The target is a MoaD/ThiS family protein from Thermofilum sp.

Target sequence: MSAISVRLKILPPLAKSGTIERDYSLTGARLIDVLQLAHEEGLTDMGKIVDGKEIREGVVVLVNGKTVYEIDYKLDTNSKVVILPLVTGG

Starting minibinder sequence: DNFTVNEIVDYVIYLLEFILDLATKKKKSGIVTLNLTFELEGKKVKVTIEVEIDAKNKKIKLLKQKIEDSLGYADELKEKLSKRIKEEFEN

Modelled complex:
């Protein structure tokens, strides 16, 4: 099974310091696995992005420009994962 | 949280990607106005953009922009936003 390239981009304030951009080479990864890696590396507080098995309200996850709603979404191809907050009235 | 110029541009682009994806799924074209406030170097920057969304062809066209900025970044932001929107959504 071949590894895929995952480029993760997390925008403030979901990242712990500015905008985070990290490249991973992964096999059989799900969105939640990528988030867990970033959390363990100290790049983000995963609790700001997910709540149990759900993406938190007011958080958008895009995989290759498509909105993803499920944390167990499989990353089957080279992927750009962007995570941004919906800021409504600050 | 404090944004850089490039981070403001990125945020707007990714927000537009989200809006286009939603519009495509709902098959709903139209005009959308975004009113966004960021903090840059400790000062507020207000970005207002008006875009035309073509859900059928998956395109966005920039119609108008207004940037309120006390730090002198307005022209750079306008140029980068116009260029990025054209590159990402109009072609």

All structures here are computer models, and every effect on binding is predicted from those models rather than measured.

## Step 1: E7K/E17D

The binder replacements E7K/E17D, both in helix 1, sharply reduce predicted binding. In the starting design, binder E7 lies against target T19 and hydrogen-bonds to its side chain and backbone, while binder E17 only grazes target L62 and G65. The variant cannot be placed reliably on the target, so its contacts are unknown. Lysine cannot accept hydrogen bonds as glutamate does, which may matter, but E17D could also contribute. The starting design remains the parent sequence, on which the next replacements are made.

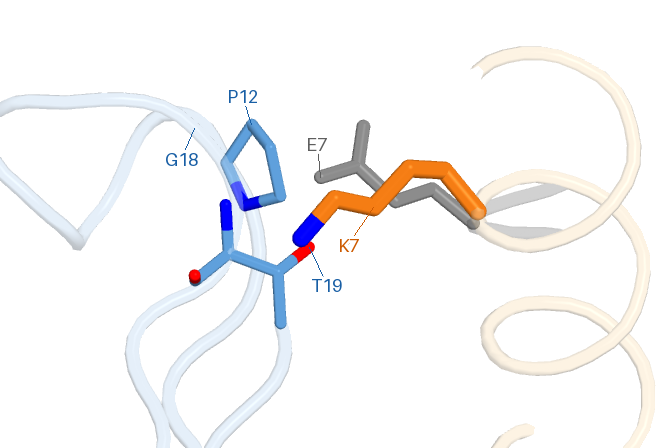
E7K laid onto the parent's pose near target P12, G18 and T19, with the old side chain gray, the new one orange and target residues blue. The close-ups each come from a single predicted structure, whose polar contacts are dashed; the description keeps to bonds found in a majority of the models.

## Step 2: D1Q/E7L

D1Q/E7L ranks far below the parent sequence and is dropped. Binder D1, in the N-terminal loop, originally rests against target P12 and P13, but the variant has no dependable binding position to compare. Leucine cannot reproduce the hydrogen bonds from binder E7 to target T19. Their loss is a plausible cause, though it cannot be separated from the effect of D1Q.

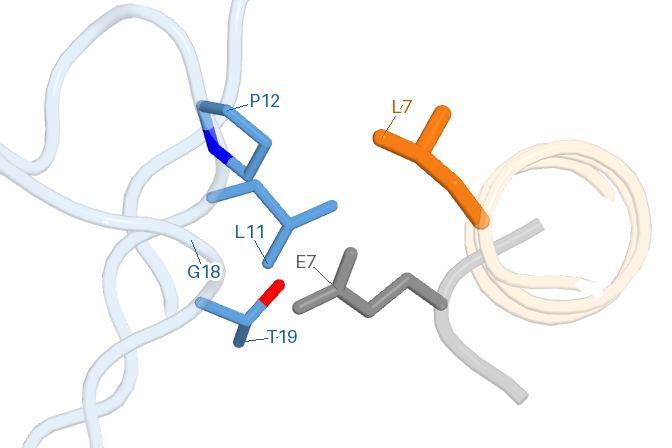
Binder E7L with target L11, P12, G18 and T19.

## Step 3: Y14F

Y14F alone is strongly disfavored by the calculation. In helix 1 of the parent sequence, Y14 hydrogen-bonds to target K9 and K80 and nestles among those lysines and target L11, V82 and L84. Phenylalanine keeps the ring and lacks only the hydroxyl, yet no convincing complex emerges. This suggests that the lysines need a polar partner here, and that hydrophobic contact alone is insufficient.

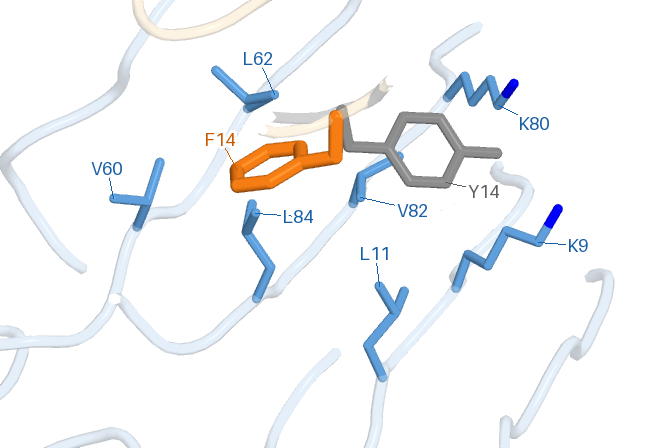
Y14F laid onto the parent's pose, with target K9, L11, K80, V82 and L84 among the residues shown.

## Step 4: Y14I/L15K/D21E

With Y14I/L15K/D21E, predicted binding falls steeply. The variant's placement is uncertain, leaving only the old contacts as a guide. Isoleucine at binder position 14 offers no hydrogen bonds to target K9 and K80. L15K puts a charge where leucine lightly brushes the hydrophobic target residues L84 and L86. D21E lengthens a binder side chain that lies against target K66 and hydrogen-bonds to target T67. Any of these helix 1 changes could be responsible, and none is kept.

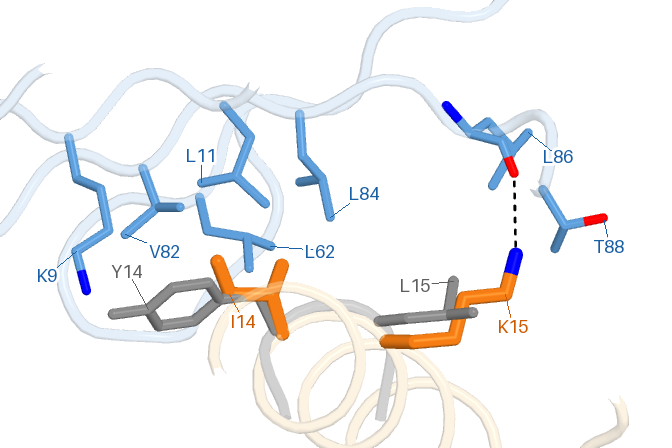
Binder Y14I and L15K with target residues including K9, L11, V82, L84 and L86.

## Step 5: Y11R/D21N/K25R

Y11R/D21N/K25R, all in helix 1, ranks much lower than the parent sequence. Binder Y11 originally covers target L11, L84 and P85 and hydrogen-bonds to the P85 backbone. A flexible, charged arginine may suit that nonpolar patch poorly. D21N also removes the charge from the binder's partner for target T67, while binder K25 starts with only marginal contact to target T67 and Y69. The modelled complex is too uncertain to show which change matters most.

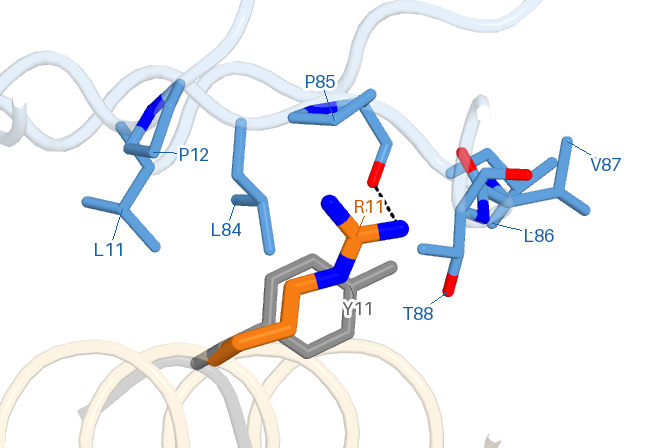
Binder Y11R with target residues including L11, P12, L84, P85 and L86.

## Step 6: E7Y/E17N/K25N

Predicted binding is reduced by E7Y/E17N/K25N. Binder Y7 leans on target P12 and gives up the hydrogen bonds to target T19. Binder N17 gains contact with target L62 and a hydrogen bond to the target G65 backbone, while binder N25 has no persistent partner.

Elsewhere, binder D1 leaves target P13, binder F3 leaves target P12, and binder Y14 loses its hydrogen bond to target K80. The bulky tyrosine may displace the N-terminal loop from the prolines, and the losses appear to outweigh the gains at position 17.

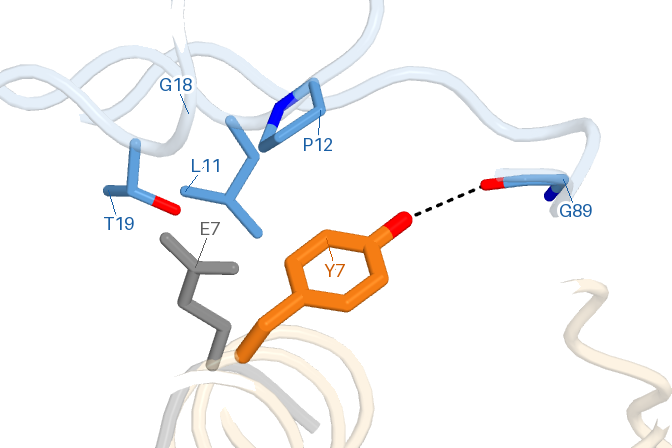
Binder E7Y with target L11, P12, G18, T19 and G89.

## Step 7: F18Y

F18Y leaves predicted binding essentially unchanged. Binder F18, in helix 1, sits against target V60, T67 and L86. Tyrosine preserves those contacts and also reaches target L62, but forms no hydrogen bond to the target. The shared aromatic ring probably does the work on this largely nonpolar surface. The parent sequence keeps F18.

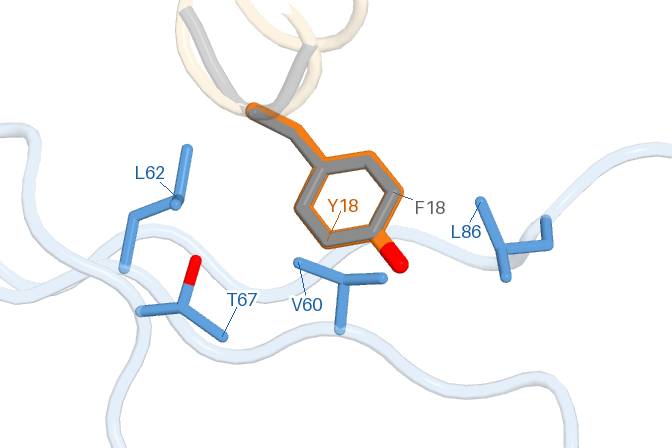
Binder F18Y with target V60, L62, T67 and L86.

## Step 8: D10E/Y14E/E17M

D10E/Y14E/E17M ranks about level with the parent sequence and is not adopted. Binder E10, in helix 1, keeps the aspartate's salt bridge to target K9 and also lies along that lysine. Binder E14 exchanges the tyrosine's hydrogen bonds for a salt bridge to target K80 while still touching target L11, V82 and L84. Binder M17 makes fuller contact with target L62 and G65 than glutamate does.

The ring at position 14 is therefore dispensable in this combination. Together with Y14F, this suggests that an oxygen-bearing partner for the lysines matters more than aromaticity.

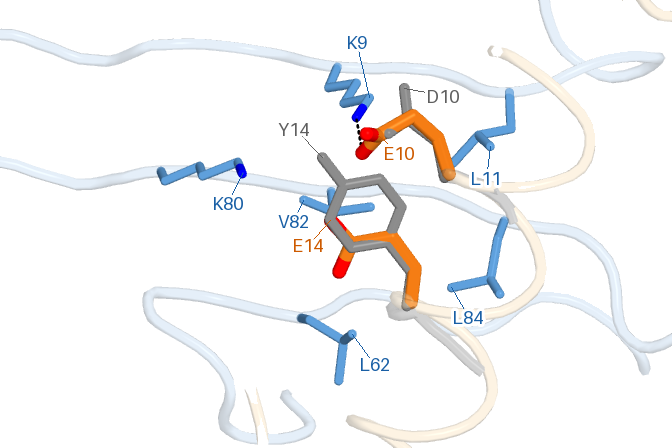
Binder Y14E and D10E with target K9, L11, L62, K80, V82 and L84.

## Step 9: L15R

L15R improves predicted binding and enters the parent sequence. Where binder L15 only skims target L84 and L86, arginine lies against L86 and hydrogen-bonds to its backbone. Binder Y11 also gains a hydrogen bond to that backbone, and binder F3 reaches target T88.

Arginine probably suits this spot because its long stem can contact a hydrophobic side chain while its tip donates a hydrogen bond to the main chain. The accompanying gains suggest a closer fit to the target's C-terminal loop.

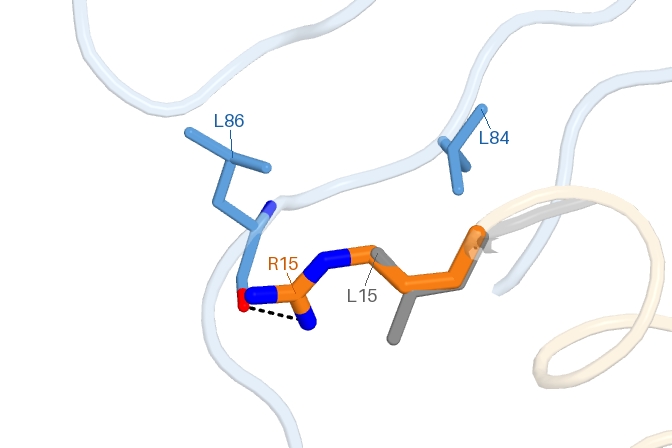
Binder L15R with target L84 and L86.

## Step 10: D21E

The calculation heavily disfavors D21E relative to the new parent sequence. Binder D21 rests against target K66 and hydrogen-bonds to both the backbone and side chain of target T67. Glutamate retains only the side-chain bond, and binder D1 also loses contact with target P13. Since the charge is the same, geometry is the likely explanation: an extra methylene seems to carry the carboxylate out of position for the backbone bond. D21 stays.

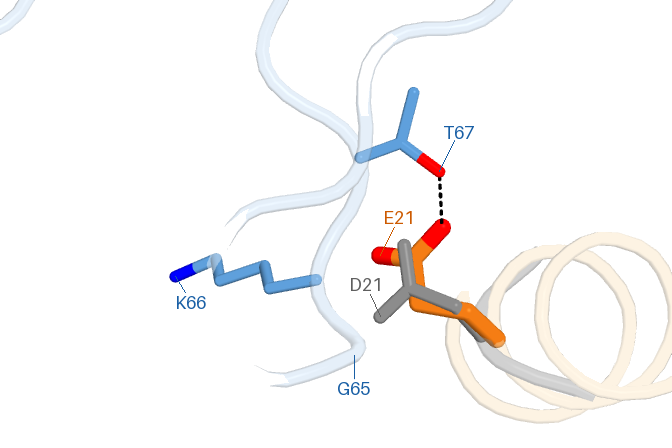
Binder D21E with target G65, K66 and T67.

## Step 11: E7D/L22Q

E7D/L22Q ranks higher, and both replacements join L15R in the parent sequence. The shorter binder D7 still hydrogen-bonds to the target T19 side chain, though it lacks the glutamate's backbone bond and close packing. Toward the other end of helix 1, binder Q22 hydrogen-bonds to target T67 and Y69, where leucine has only a glancing contact with Y69. An amide is a reasonable match for these hydroxyl-bearing residues, but the gain cannot be assigned to either replacement alone.

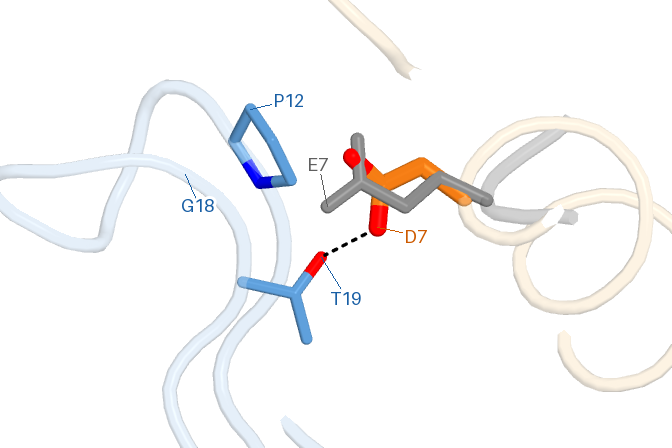
Binder E7D with target P12, G18 and T19.

## Step 12: F3W/Y14E

F3W/Y14E makes no appreciable difference to predicted binding and is set aside. Binder W3 touches target P12 and T88 just as phenylalanine does, so the larger ring finds no new partner. Binder E14 forms salt bridges to target K9 and K80 in place of the tyrosine's hydrogen bonds, keeping contact with target V82 and L84 but losing L11. Binder D10, R15 and E17 gain packing against target K9, L84 and L62, respectively. Charge pairing and these added contacts may roughly offset the lost ring.

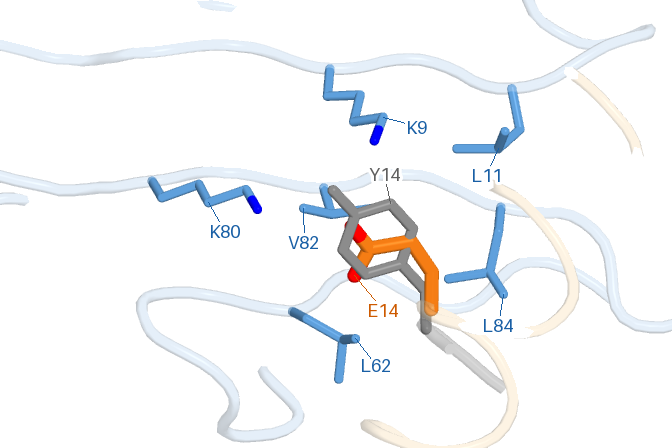
Binder Y14E with target K9, L11, L62, K80, V82 and L84.

## Step 13: Y14E/R15L

Y14E/R15L lowers predicted binding. Binder E14 again pairs with target K9 and K80, but of the tyrosine's hydrophobic partners only target V82 remains. Restoring leucine at binder position 15 removes the hydrogen bond to the target L86 backbone. Binder Y11 loses its own bond there and shifts to target V87, and both it and binder F3 lose target T88.

Because Y14E is tolerated in step 12 and L15R helps on its own in step 9, losing the arginine is the likelier cause. The parent sequence keeps Y14 and R15.

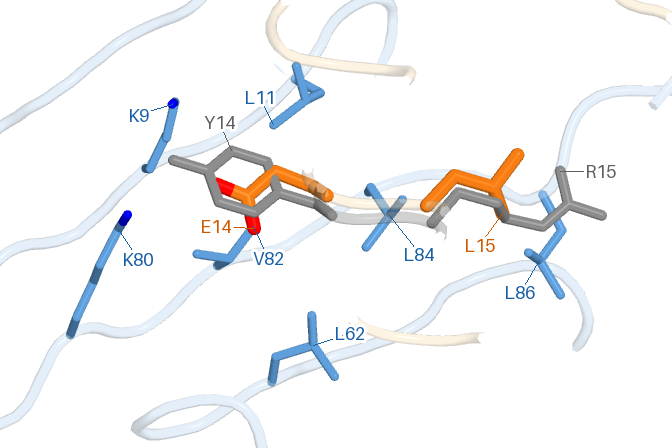
Binder Y14E and R15L with target residues including K9, K80, V82, L84 and L86.

## Step 14: Q22N

Q22N ranks roughly equal to the parent sequence, which retains glutamine. The shorter binder N22 loses the hydrogen bonds to target T67 and Y69 and finds no lasting substitute. Binder T37 also loses contact with target G89, and binder D10 comes near the similarly charged target E21. These contacts do not explain the neutral result, which cautions against crediting step 11 to the glutamine's hydrogen bonds alone.

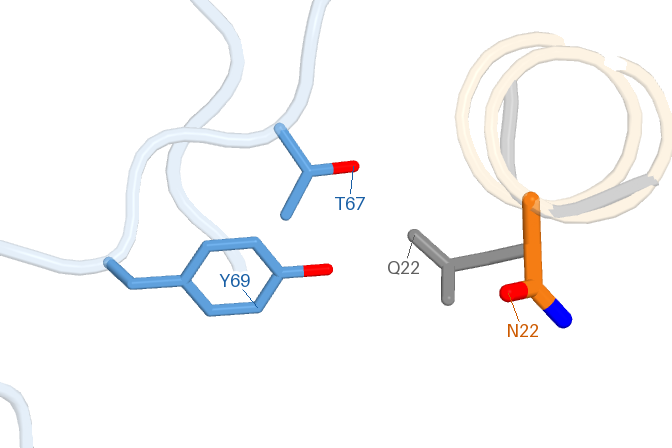
Binder Q22N with target T67 and Y69.

## Step 15: F3M/Y14E/Q22L

F3M/Y14E/Q22L is disfavored by the calculation and is not carried forward. Binder M3 keeps contact with target P12 but loses T88, and binder L22 cannot hydrogen-bond to target T67 or Y69. Binder E14 forms salt bridges to target K9 and K80 and touches V82, while giving up target L11 and L84.

Added contacts from binder R15 to target L84, and from binder E17 to target L62 and G65, apparently do not compensate. The cost may lie in losing the ring at position 3, returning a nonpolar residue to position 22, or combining these with Y14E.

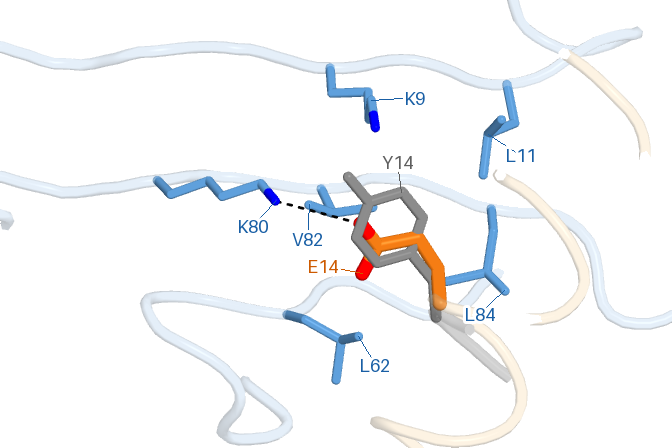
Binder Y14E shown among target K9, L11, L62, K80, V82 and L84.

## Step 16: D10E/Y14E/E17M

Applied to the current parent sequence, D10E/Y14E/E17M improves predicted binding, and all three replacements are kept. Binder E10 adds packing against target K9 to the existing salt bridge. Binder E14 replaces the tyrosine's hydrogen bonds with salt bridges to target K9 and K80 while touching target V82 and L84. Binder M17 settles against target L62 and G65, a plausible home for a flexible nonpolar side chain.

Binder D7 also gains a hydrogen bond to the target T19 backbone, and binder R15 contacts target L84. The gain comes despite binder T37 leaving target G89, and despite like charges meeting: binder E10 near target E21, and binder R84 near target K9.

The same replacements are neutral in step 8, before E7D, L15R and L22Q are present, so their value appears to depend on the surrounding sequence.

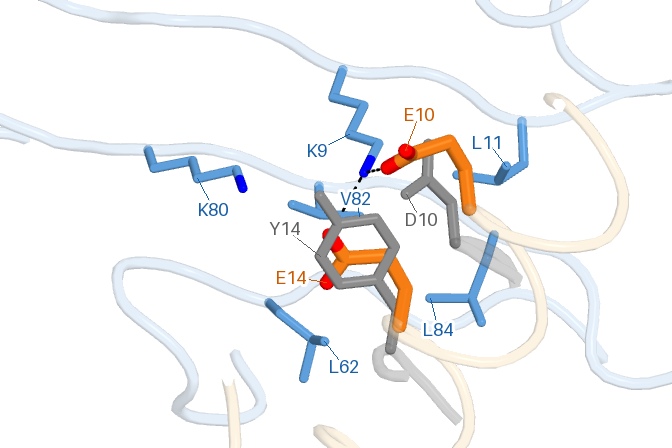
Binder Y14E and D10E shown among target K9, L11, L62, K80, V82 and L84.

## Step 17: K43E

Predicted binding is about the same with K43E, so the parent sequence stands. Position 43 lies in strand 2 of the binder, and neither lysine nor glutamate makes sustained contact with the target. The charge reversal is probably too far from the interface to matter.

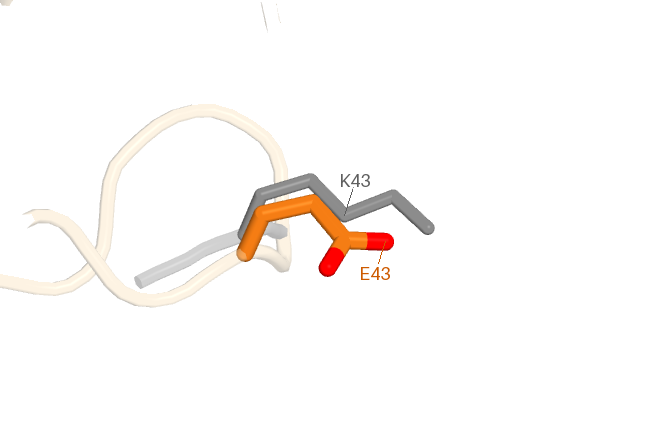
Binder K43E, with no target residue near enough to be drawn.

## The resulting design

The best design is the one from step 16. It carries E7D/D10E/Y14E/L15R/E17M/L22Q, ranks far above the starting design and has a confidently predicted interface.

Final sequence: DNFTVNDIVEYVIERLMFILDQATKKKKSGIVTLNLTFELEGKKVKVTIEVEIDAKNKKIKLLKQKIEDSLGYADELKEKLSKRIKEEFEN

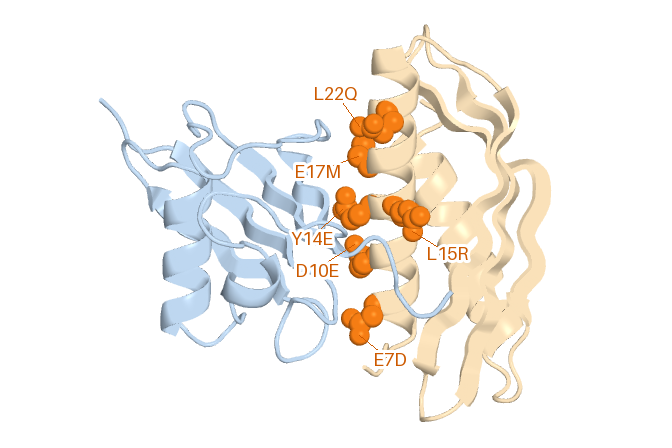
The whole final complex, with the target pale blue, the binder pale orange and side chains that differ from the start as orange spheres.

## What the target wants from a binder

The predictions favor an interface carried by binder helix 1, with acidic side chains at its polar anchors. These are aspartate or glutamate at position 7 for target T19, an acid at position 10 for target K9, and aspartate at position 21 for the backbone and side chain of target T67. Position 14 appears to need a partner for target K9 and K80. Tyrosine serves, and glutamate is favored together with E10 and M17 once D7, R15 and Q22 are present.

Between these anchors, the favored design covers the target's nonpolar surface: binder Y11 on target L11, L84 and P85, binder M17 on target L62, and an aromatic ring at position 18 on target V60 and L86. Arginine at position 15, which bonds to the target L86 backbone, is the only replacement favored in isolation. At the edges, phenylalanine or tryptophan at binder position 3 spans target P12 and T88, and glutamine and asparagine rank alike at position 22.

The clearest changes to avoid are Y14F and D21E, which look conservative but each sharply reduce predicted binding. Combinations that remove the acid at binder position 7, put arginine at position 11 or return leucine to position 15 are also disfavored, although the share of each replacement is less certain.